# Exploring minibinder changes against a Brachyspira pilosicoli lipoprotein

The target is a lipoprotein from Brachyspira pilosicoli.

Target sequence: MRKCNFLYFIFFIFLSCTSPYTDKNNNNIEKDNSELTLKERAGKYLGTDLGNPNASIRLDITEQGNINITLSIKDNIGIRTVTSDIDVSNKINDKILDLDIDALFYDPTDLYAPRKCKVTFKFISIQKVSISFTYRDHFYGTILEKE

Starting binder: GNHLYEVTYKGKTYKGYDYHDKNITDKETIAVILLKYKDNLEKTIAFLKAMYGAEAVKEVAEELQ

Structure prediction before any mutation:
């Protein structure tokens, strides 16, 4: 039996939770993550869904306050692309660590599109954002990394 | 597809549900994701800590021991 996976699992979580390394000695000119506005987080981010290696998520945040989410799923037939565009211009200058939005997702092959999904963003750093949503009864979630 | 990933947590079996609006608690969600995605553990834990906080993830992980 492979009990090493449980041992490694607990040690990994313990190490992550008790790491002595912190960012408080970072005294360069750049802002702390909690002080970043949504505008300052603008850019393109990419990641692979944690549960489906054939699903990728692209996120584009503009300085004007538009969020585009592109979910690309490869299957036996080809690549299906589902997109959402969200206007957040009223929040663009807000300091944001997390964001929950009801979003409309469009798929050209879906007769019942658009579909309304709650999307959760957790901004980890200037370079990383966690995203999750459930689309058509499938959970999608990952950490996206800035390109 | 959707039911290929079965996991057991506290004596109950969760069929590979990516469907989360049916009164599943945060602990159940964390447990299902941890057990389902154990082959990508470092990123999965980072994702869960971002979504649910480090204390909740630690608590569930200790229960899975």
């Amino acid at each position: 039996m492979r009990k090493c996976n449980f041992l490694y699992f607990i040690f990994f979580i313990f190490l992550s939770c008790t790491s002595p390394y912190t960012d408080k000695n970072n005294n360069n000119i750049e802002k702390d993550n909690s002080e970043l506005t949504l505008k300052e987080r603008a850019g393109k981010y990419l990641g692979t869904d944690l549960g489906n290696p054939n699903a990728s998520i692209r996120l584009d945040i503009t300085e004007q306050g538009n969020i585009n989410i592109t979910l690309s799923i490869k299957d036996n037939i080809g690549i299906r692309t589902v997109t959402s565009d969200i206007d957040v211009s009223n929040k663009i200058n807000d300091k944001i660590l997390d964001l929950d939005i009801d979003a409309l997702f469009y798929d050209p092959t879906d007769l019942y599109a658009p579909r309304k999904c709650k999307v959760t963003f957790k901004f980890i750093s200037i370079q990383k954002v966690s995203i999750s949503f459930t689309y058509r009864d499938h959970f999608y979630g990952t950490i996206l990394e800035k390109e | 597809g959707n039911h290929l990933y079965e996991v057991t947590y506290k004596g109950k079996t969760y069929k590979g549900y990516d469907y989360h609006d049916k009164n599943i608690t945060d602990k159940e969600t964390i447990a299902v994701i941890l057990l389902k995605y154990k082959d990508n553990l470092e990123k999965t834990i980072a994702f869960l800590k971002a979504m649910y906080g480090a204390e909740a993830v630690k608590e569930v992980a200790e229960e899975l021991q």

All structures and binding effects described here were computed, and none was measured.

## 1. Asp18Ile + Lys58Asn

This variant was level with the starting design by the score and was set aside. The binder's loop residue Asp18 had only grazed the target's Thr134, Asp137, His138 and Phe139. Ile18 made no lasting contact, nor did either residue at position 58 in helix 3.

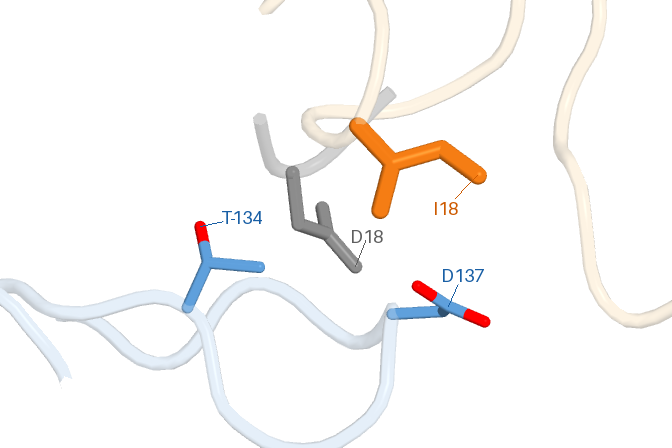
Asp18Ile near target Thr134 and Asp137, with the old side chain gray, the new one orange and target residues blue. Dashes in these pictures mark polar contacts in a single prediction; only those that persist from model to model count as bonds in the text.

## 2. Phe47Tyr + Ala61Leu

By the score, this pair was inferior, and no reliable binding pose emerged. In binder helix 2, Phe47 had rested against the target's Leu50, Ser132, Phe139 and Gly141 to Ile143, while Ala61 in helix 3 merely brushed target Ile10. An added hydroxyl may have fitted that largely nonpolar patch poorly, though Leu61 could also have been responsible.

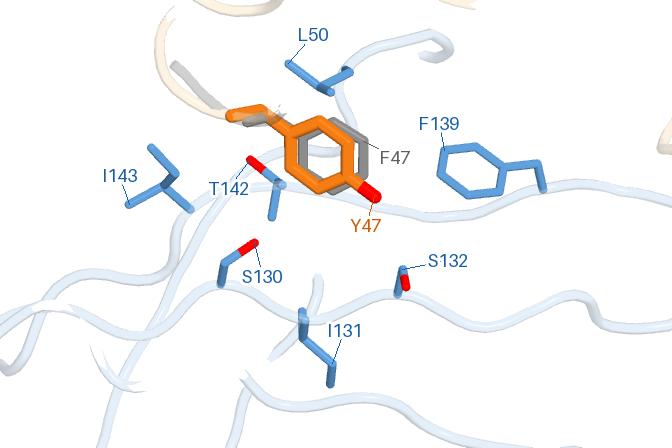
Phe47Tyr among target Leu50, Ser132, Phe139 and Thr142.

## 3. Asn2Gln + Ala54Arg

The score barely distinguished this variant from the starting design, which stayed. Lengthening the binder's loop residue 2 loosened its packing on target His138, while Arg54 in helix 3 reached target Phe14, a contact alanine had lacked. The effects may have been small or offsetting.

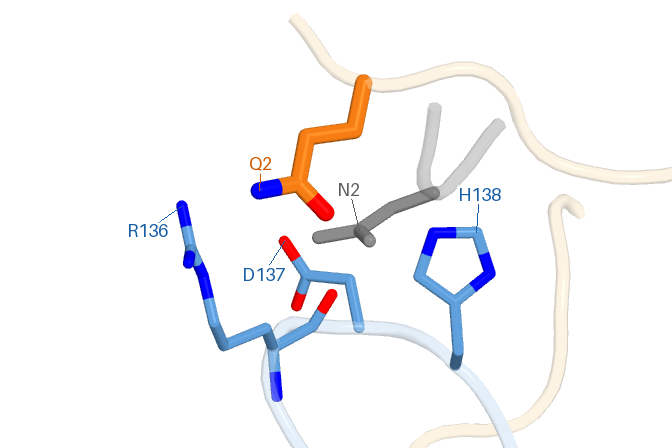
Asn2Gln near target Arg136, Asp137 and His138.

## 4. Lys43Leu + Phe47His

These helix 2 changes tied by the score and were not kept. Leu43 gave up lysine's hydrogen bond to target Thr142, still touched Leu50 and added Ile143. His47 covered less of the target than phenylalanine but hydrogen-bonded to Ser130 and the Thr142 backbone, perhaps compensating for lost packing.

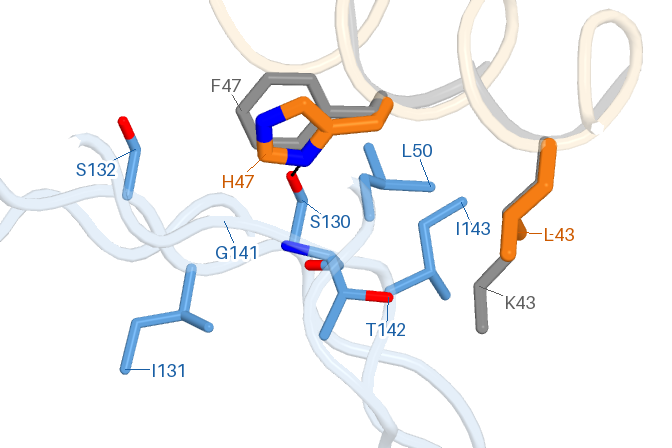
Phe47His and Lys43Leu beside target Leu50, Ser130, Thr142 and Ile143.

## 5. Leu64Ile

This helix 3 change made little difference by the score, so the starting design remained the working design. Ile64 sat more firmly against target Phe6 than leucine had, and binder Tyr17 picked up target Phe139, without an evident net benefit.

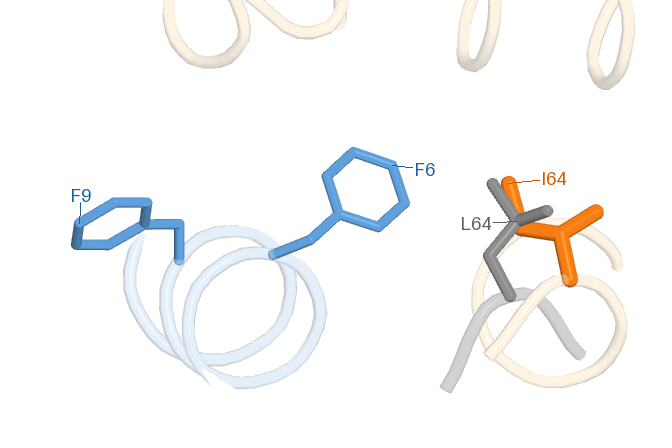
Leu64Ile beside target Phe6 and Phe9.

## 6. Asn2Arg + Val57Gln

The variant proved inferior by the score and could not be placed confidently on the target. Binder Asn2 had leaned on target His138, while Val57 had no stable target contact. Either a long, charged residue in the loop or a polar one in helix 3 might have been disruptive.

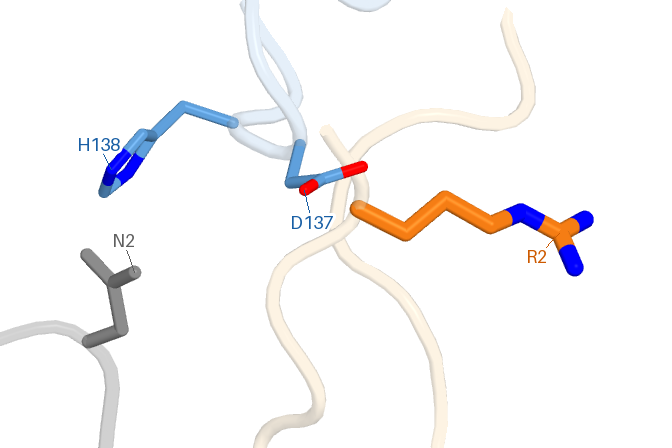
Asn2Arg, overlaid on the earlier pose, near target Asp137 and His138.

## 7. His20Ser

Superior by the score, this variant became the working design. The binder's loop residue His20 had touched target Phe139, whereas serine made no consistent contact. The binder shifted, and its His3 met target Asp137. Removing the ring may have allowed a better overall placement, even at the cost of a contact.

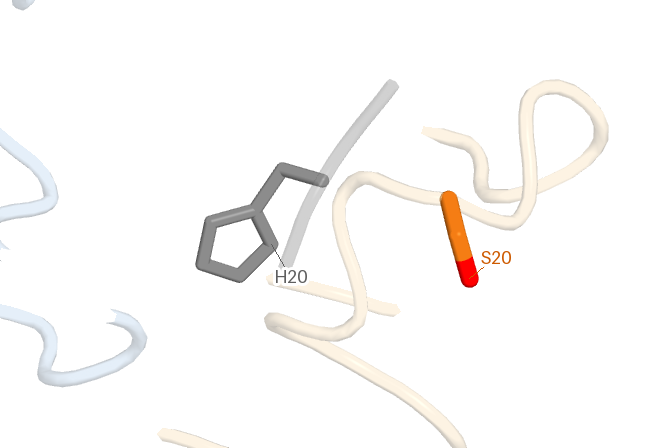
His20Ser, with no target residue close enough to be drawn.

## 8. Tyr19Trp + Lys49Ile

This pair was superior by the score, and both changes were carried forward. In the loop, Trp19 lost tyrosine's packing and hydrogen bond with target Asp137. In helix 2, Ile49 retained lysine's contact with target Phe14, which binder Ile45 now also reached. Binder Lys43 traded its hydrogen bond to target Thr142 for packing on Ile143. A more hydrophobic surface against Phe14 plausibly helped, but the changes were not separated.

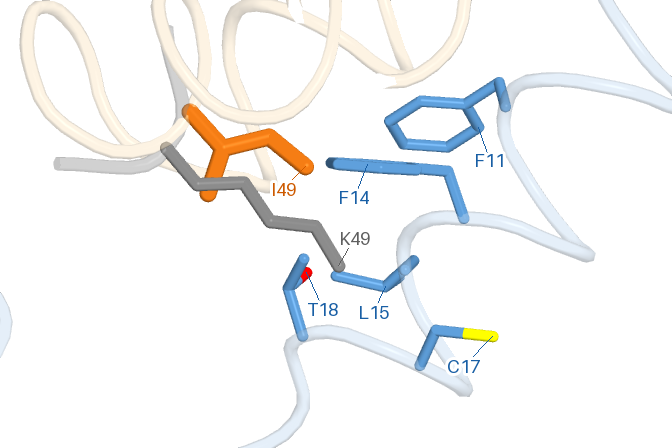
Lys49Ile near target Phe11, Phe14 and Leu15.

## 9. Ala46Leu + Phe47Met

Together these helix 2 changes were far inferior by the score, leaving no trustworthy pose. Ala46 had just reached target Ile143, and Phe47 had covered the patch around target Leu50 and Phe139. Flexible methionine may have been a poor substitute for a flat ring, although Leu46 may have contributed.

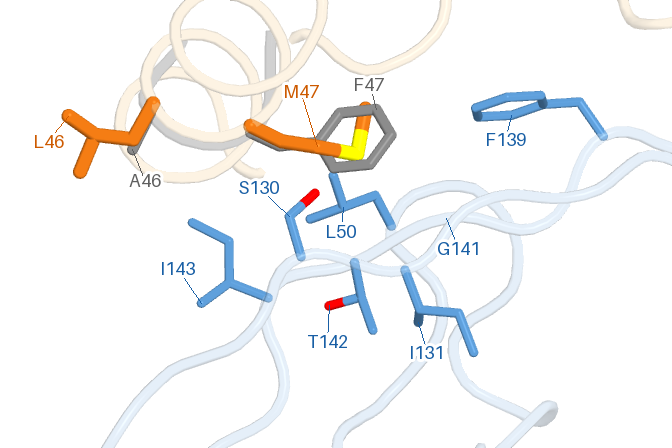
Phe47Met and Ala46Leu near target Leu50, Phe139 and Ile143.

## 10. Leu4Lys + Leu64Glu

The score rated this variant far inferior, and its placement was uncertain. Leu4 in binder strand 1 had packed against target Phe139, and Leu64 in helix 3 against target Leu7. Charging both positions probably spoiled hydrophobic contacts or destabilized the binder itself.

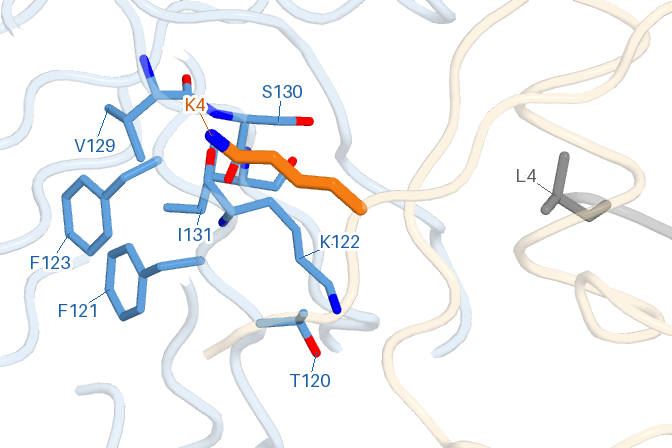
Leu4Lys, overlaid on the earlier pose, near target Thr120, Lys122 and Ser130.

## 11. Ile49Lys + Glu62Lys

Introducing these lysines gave a far inferior design by the score. Lys49 left target Phe14 to hydrogen-bond with the backbone of Ser16 and Ser19, while position 62 in helix 3, previously without a partner, took up Phe14. The binder moved, and its first three residues lost their hold on target Asp49, Phe139 and His138. The new bonds apparently did not compensate.

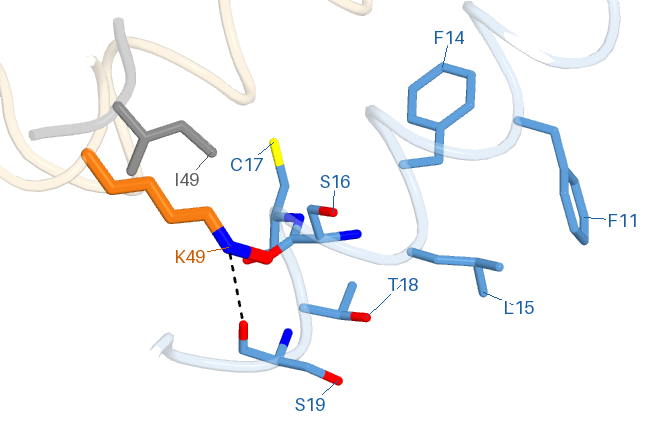
Ile49Lys near target Phe14, Ser16 and Ser19.

## 12. Tyr17Phe

Removing this one hydroxyl left the variant far inferior by the score. In binder strand 2, Tyr17 had both packed against and hydrogen-bonded to target Asp137. Phe17 lay against target His138 instead, the pose shifted, and the same N-terminal contacts disappeared. The hydroxyl probably helped anchor that pose.

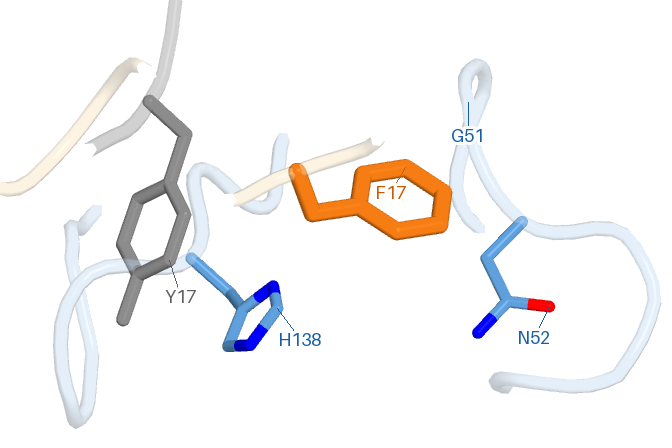
Tyr17Phe near target Gly51, Asn52 and His138.

## 13. Phe47Tyr + Ile49Met

This helix 2 pair also came out far inferior by the score. Tyr47 lost phenylalanine's contacts with target Ser132 and Ile143, although Met49 kept Phe14 and added Ile13. Binder Lys43, Ile45 and Met51 lost packing too. Both variants carrying Tyr47 had now fared poorly, casting suspicion on its hydroxyl without isolating it.

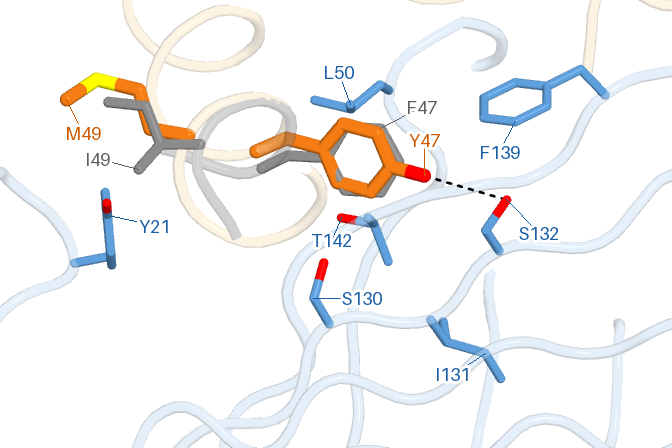
Phe47Tyr and Ile49Met, with target Leu50, Ser132 and Phe139 among the residues drawn.

## 14. Gly1Arg + Ile45Tyr

By the score, the result was far inferior to the working design. Arg1 lost glycine's backbone hydrogen bond to target Asp49. In helix 2, Ile45 had touched target Ile10 and Phe14; Tyr45 instead met Phe9, Ile10 and Ile13 and bonded to the Phe6 backbone. The binder shifted, and its Asn2 and His3 detached, suggesting that one or both larger residues displaced it.

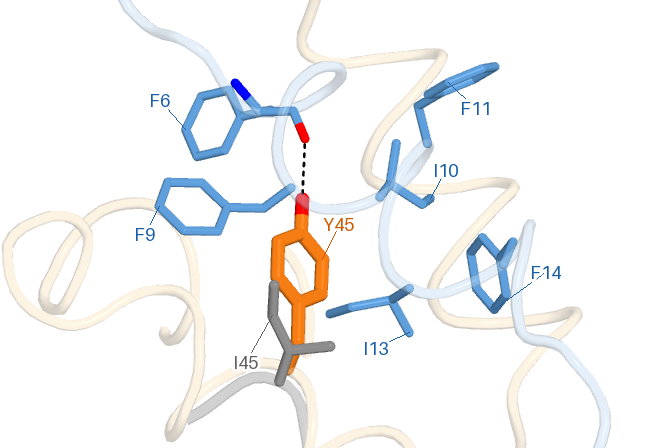
Ile45Tyr among target Phe6, Phe9, Ile10 and Ile13.

## 15. Leu34Val + Ala46Tyr

These changes were roughly neutral by the score and were dropped. Val34 in helix 1 gained a contact with target Phe6. Tyr46 reached target Pro20, whereas alanine had skimmed Ile143, and binder Ile45 lost target Phe14. Position 46 evidently had room for a large residue.

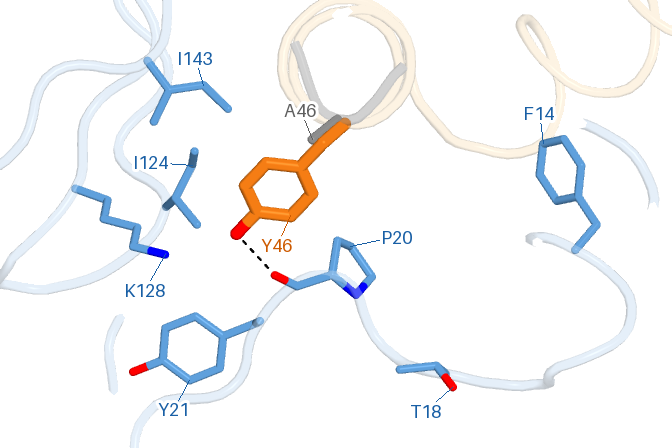
Ala46Tyr near target Pro20, Tyr21 and Ile143.

## 16. Ala50Tyr + Glu62Tyr

With both tyrosines, the design was far inferior by the score and had no dependable pose. Ala50 in binder helix 2 had fitted against target Ile124, while Glu62 had no lasting partner. Crowding at position 50 was a plausible but unproven cause.

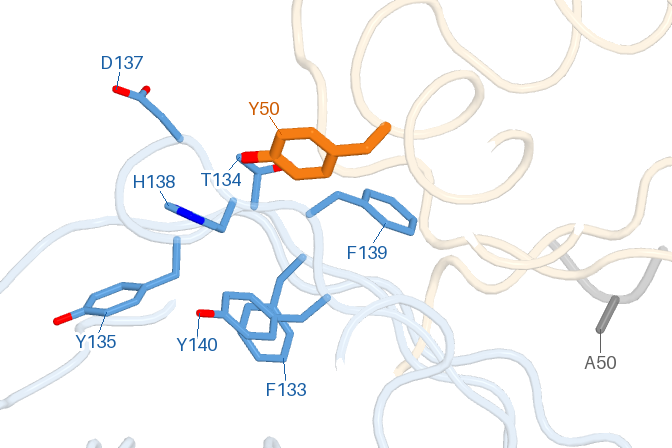
Ala50Tyr, overlaid on the earlier pose, near target Thr134, Asp137 and Phe139.

## 17. Asn2Lys + Tyr17Lys

This variant ranked as inferior by the score. Lys2 preserved the backbone hydrogen bond to target Phe139 and added packing on Gly51. Lys17, despite its complementary charge, did not keep tyrosine's hold on target Asp137. As in variant 12, losing that interaction was a likely cost.

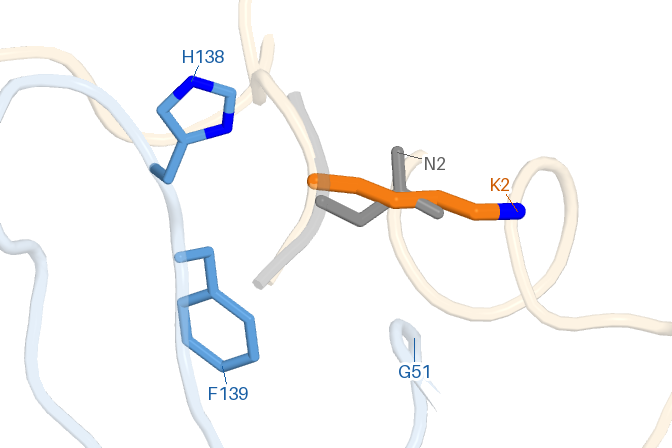
Asn2Lys near target Gly51, His138 and Phe139.

## 18. Lys36Asn + Lys38Pro

The score judged this pair superior, and it became the working design. Lys36 in helix 1 had no regular target contact, and Lys38 in the following loop only grazed target Phe6. Neither replacement held the target, so the benefit was presumably indirect, perhaps through proline stiffening the loop. The binder repositioned and gave up its N-terminal contacts. Its Tyr17 now met target Ile124, and its Trp19 met target Asn33 and Ser34.

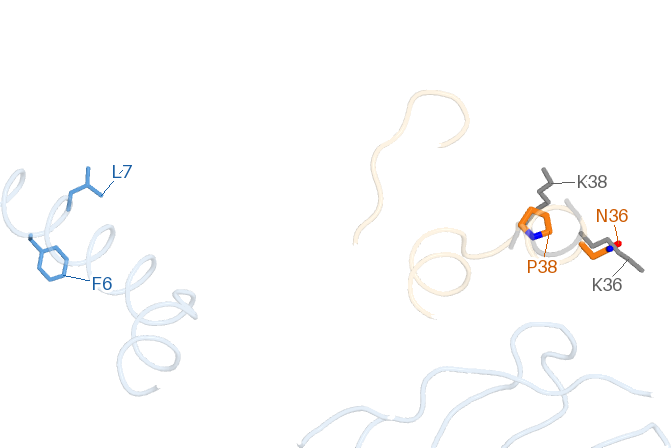
Lys38Pro and Lys36Asn near target Phe6 and Leu7.

## The final design and what the target wants

Variant 18 was the best overall, far superior to the start by the score, with a confidently predicted interface. It carried Tyr19Trp + His20Ser + Lys36Asn + Lys38Pro + Lys49Ile.

Final binder: GNHLYEVTYKGKTYKGYDWSDKNITDKETIAVILLNYPDNLEKTIAFLIAMYGAEAVKEVAEELQ

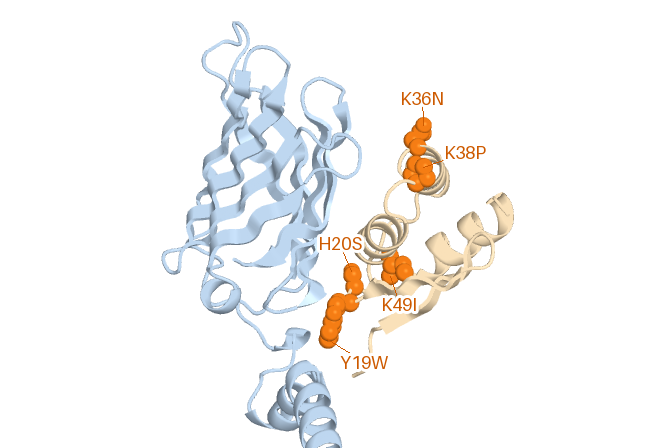
The final complex, with the target pale blue, the binder pale orange and side chains that differ from the start as orange spheres.

The predictions favored an interface centered on binder helix 2. Phe47 covered the target's Leu50, Ser132, Phe139 and Gly141 to Ile143. Small Ala50 met target Ile124, Met51 lay across target Thr120, Lys122 and Ser130 to Ser132, and Lys43 touched target Leu50 and bonded to Thr142. Binder Ile33 and Tyr37 added hydrophobic cover on target Phe139.

Nearby, the predictions favored aromatic residues at binder positions 17 and 19. Both met target Ile124 in the final pose, and Trp19 also bonded to its backbone and reached Asn33, Ser34 and Leu97. Binder Asn23 supplied a hydrogen bond to target Lys122. Small Ser20, Ile49 and the Asn36 and Pro38 pair were favored without appearing among the main final contacts.

The clearest change to avoid was Tyr17Phe, although it was tested in an earlier pose. Paired changes also argued, less directly, against tyrosine or methionine at 47, bulk at 50, lysine at 49, and charge at 4 and 64. Histidine at 47 was tolerated alongside Leu43. Overall, the predictions favored keeping the central packing intact over adding contacts around its edge.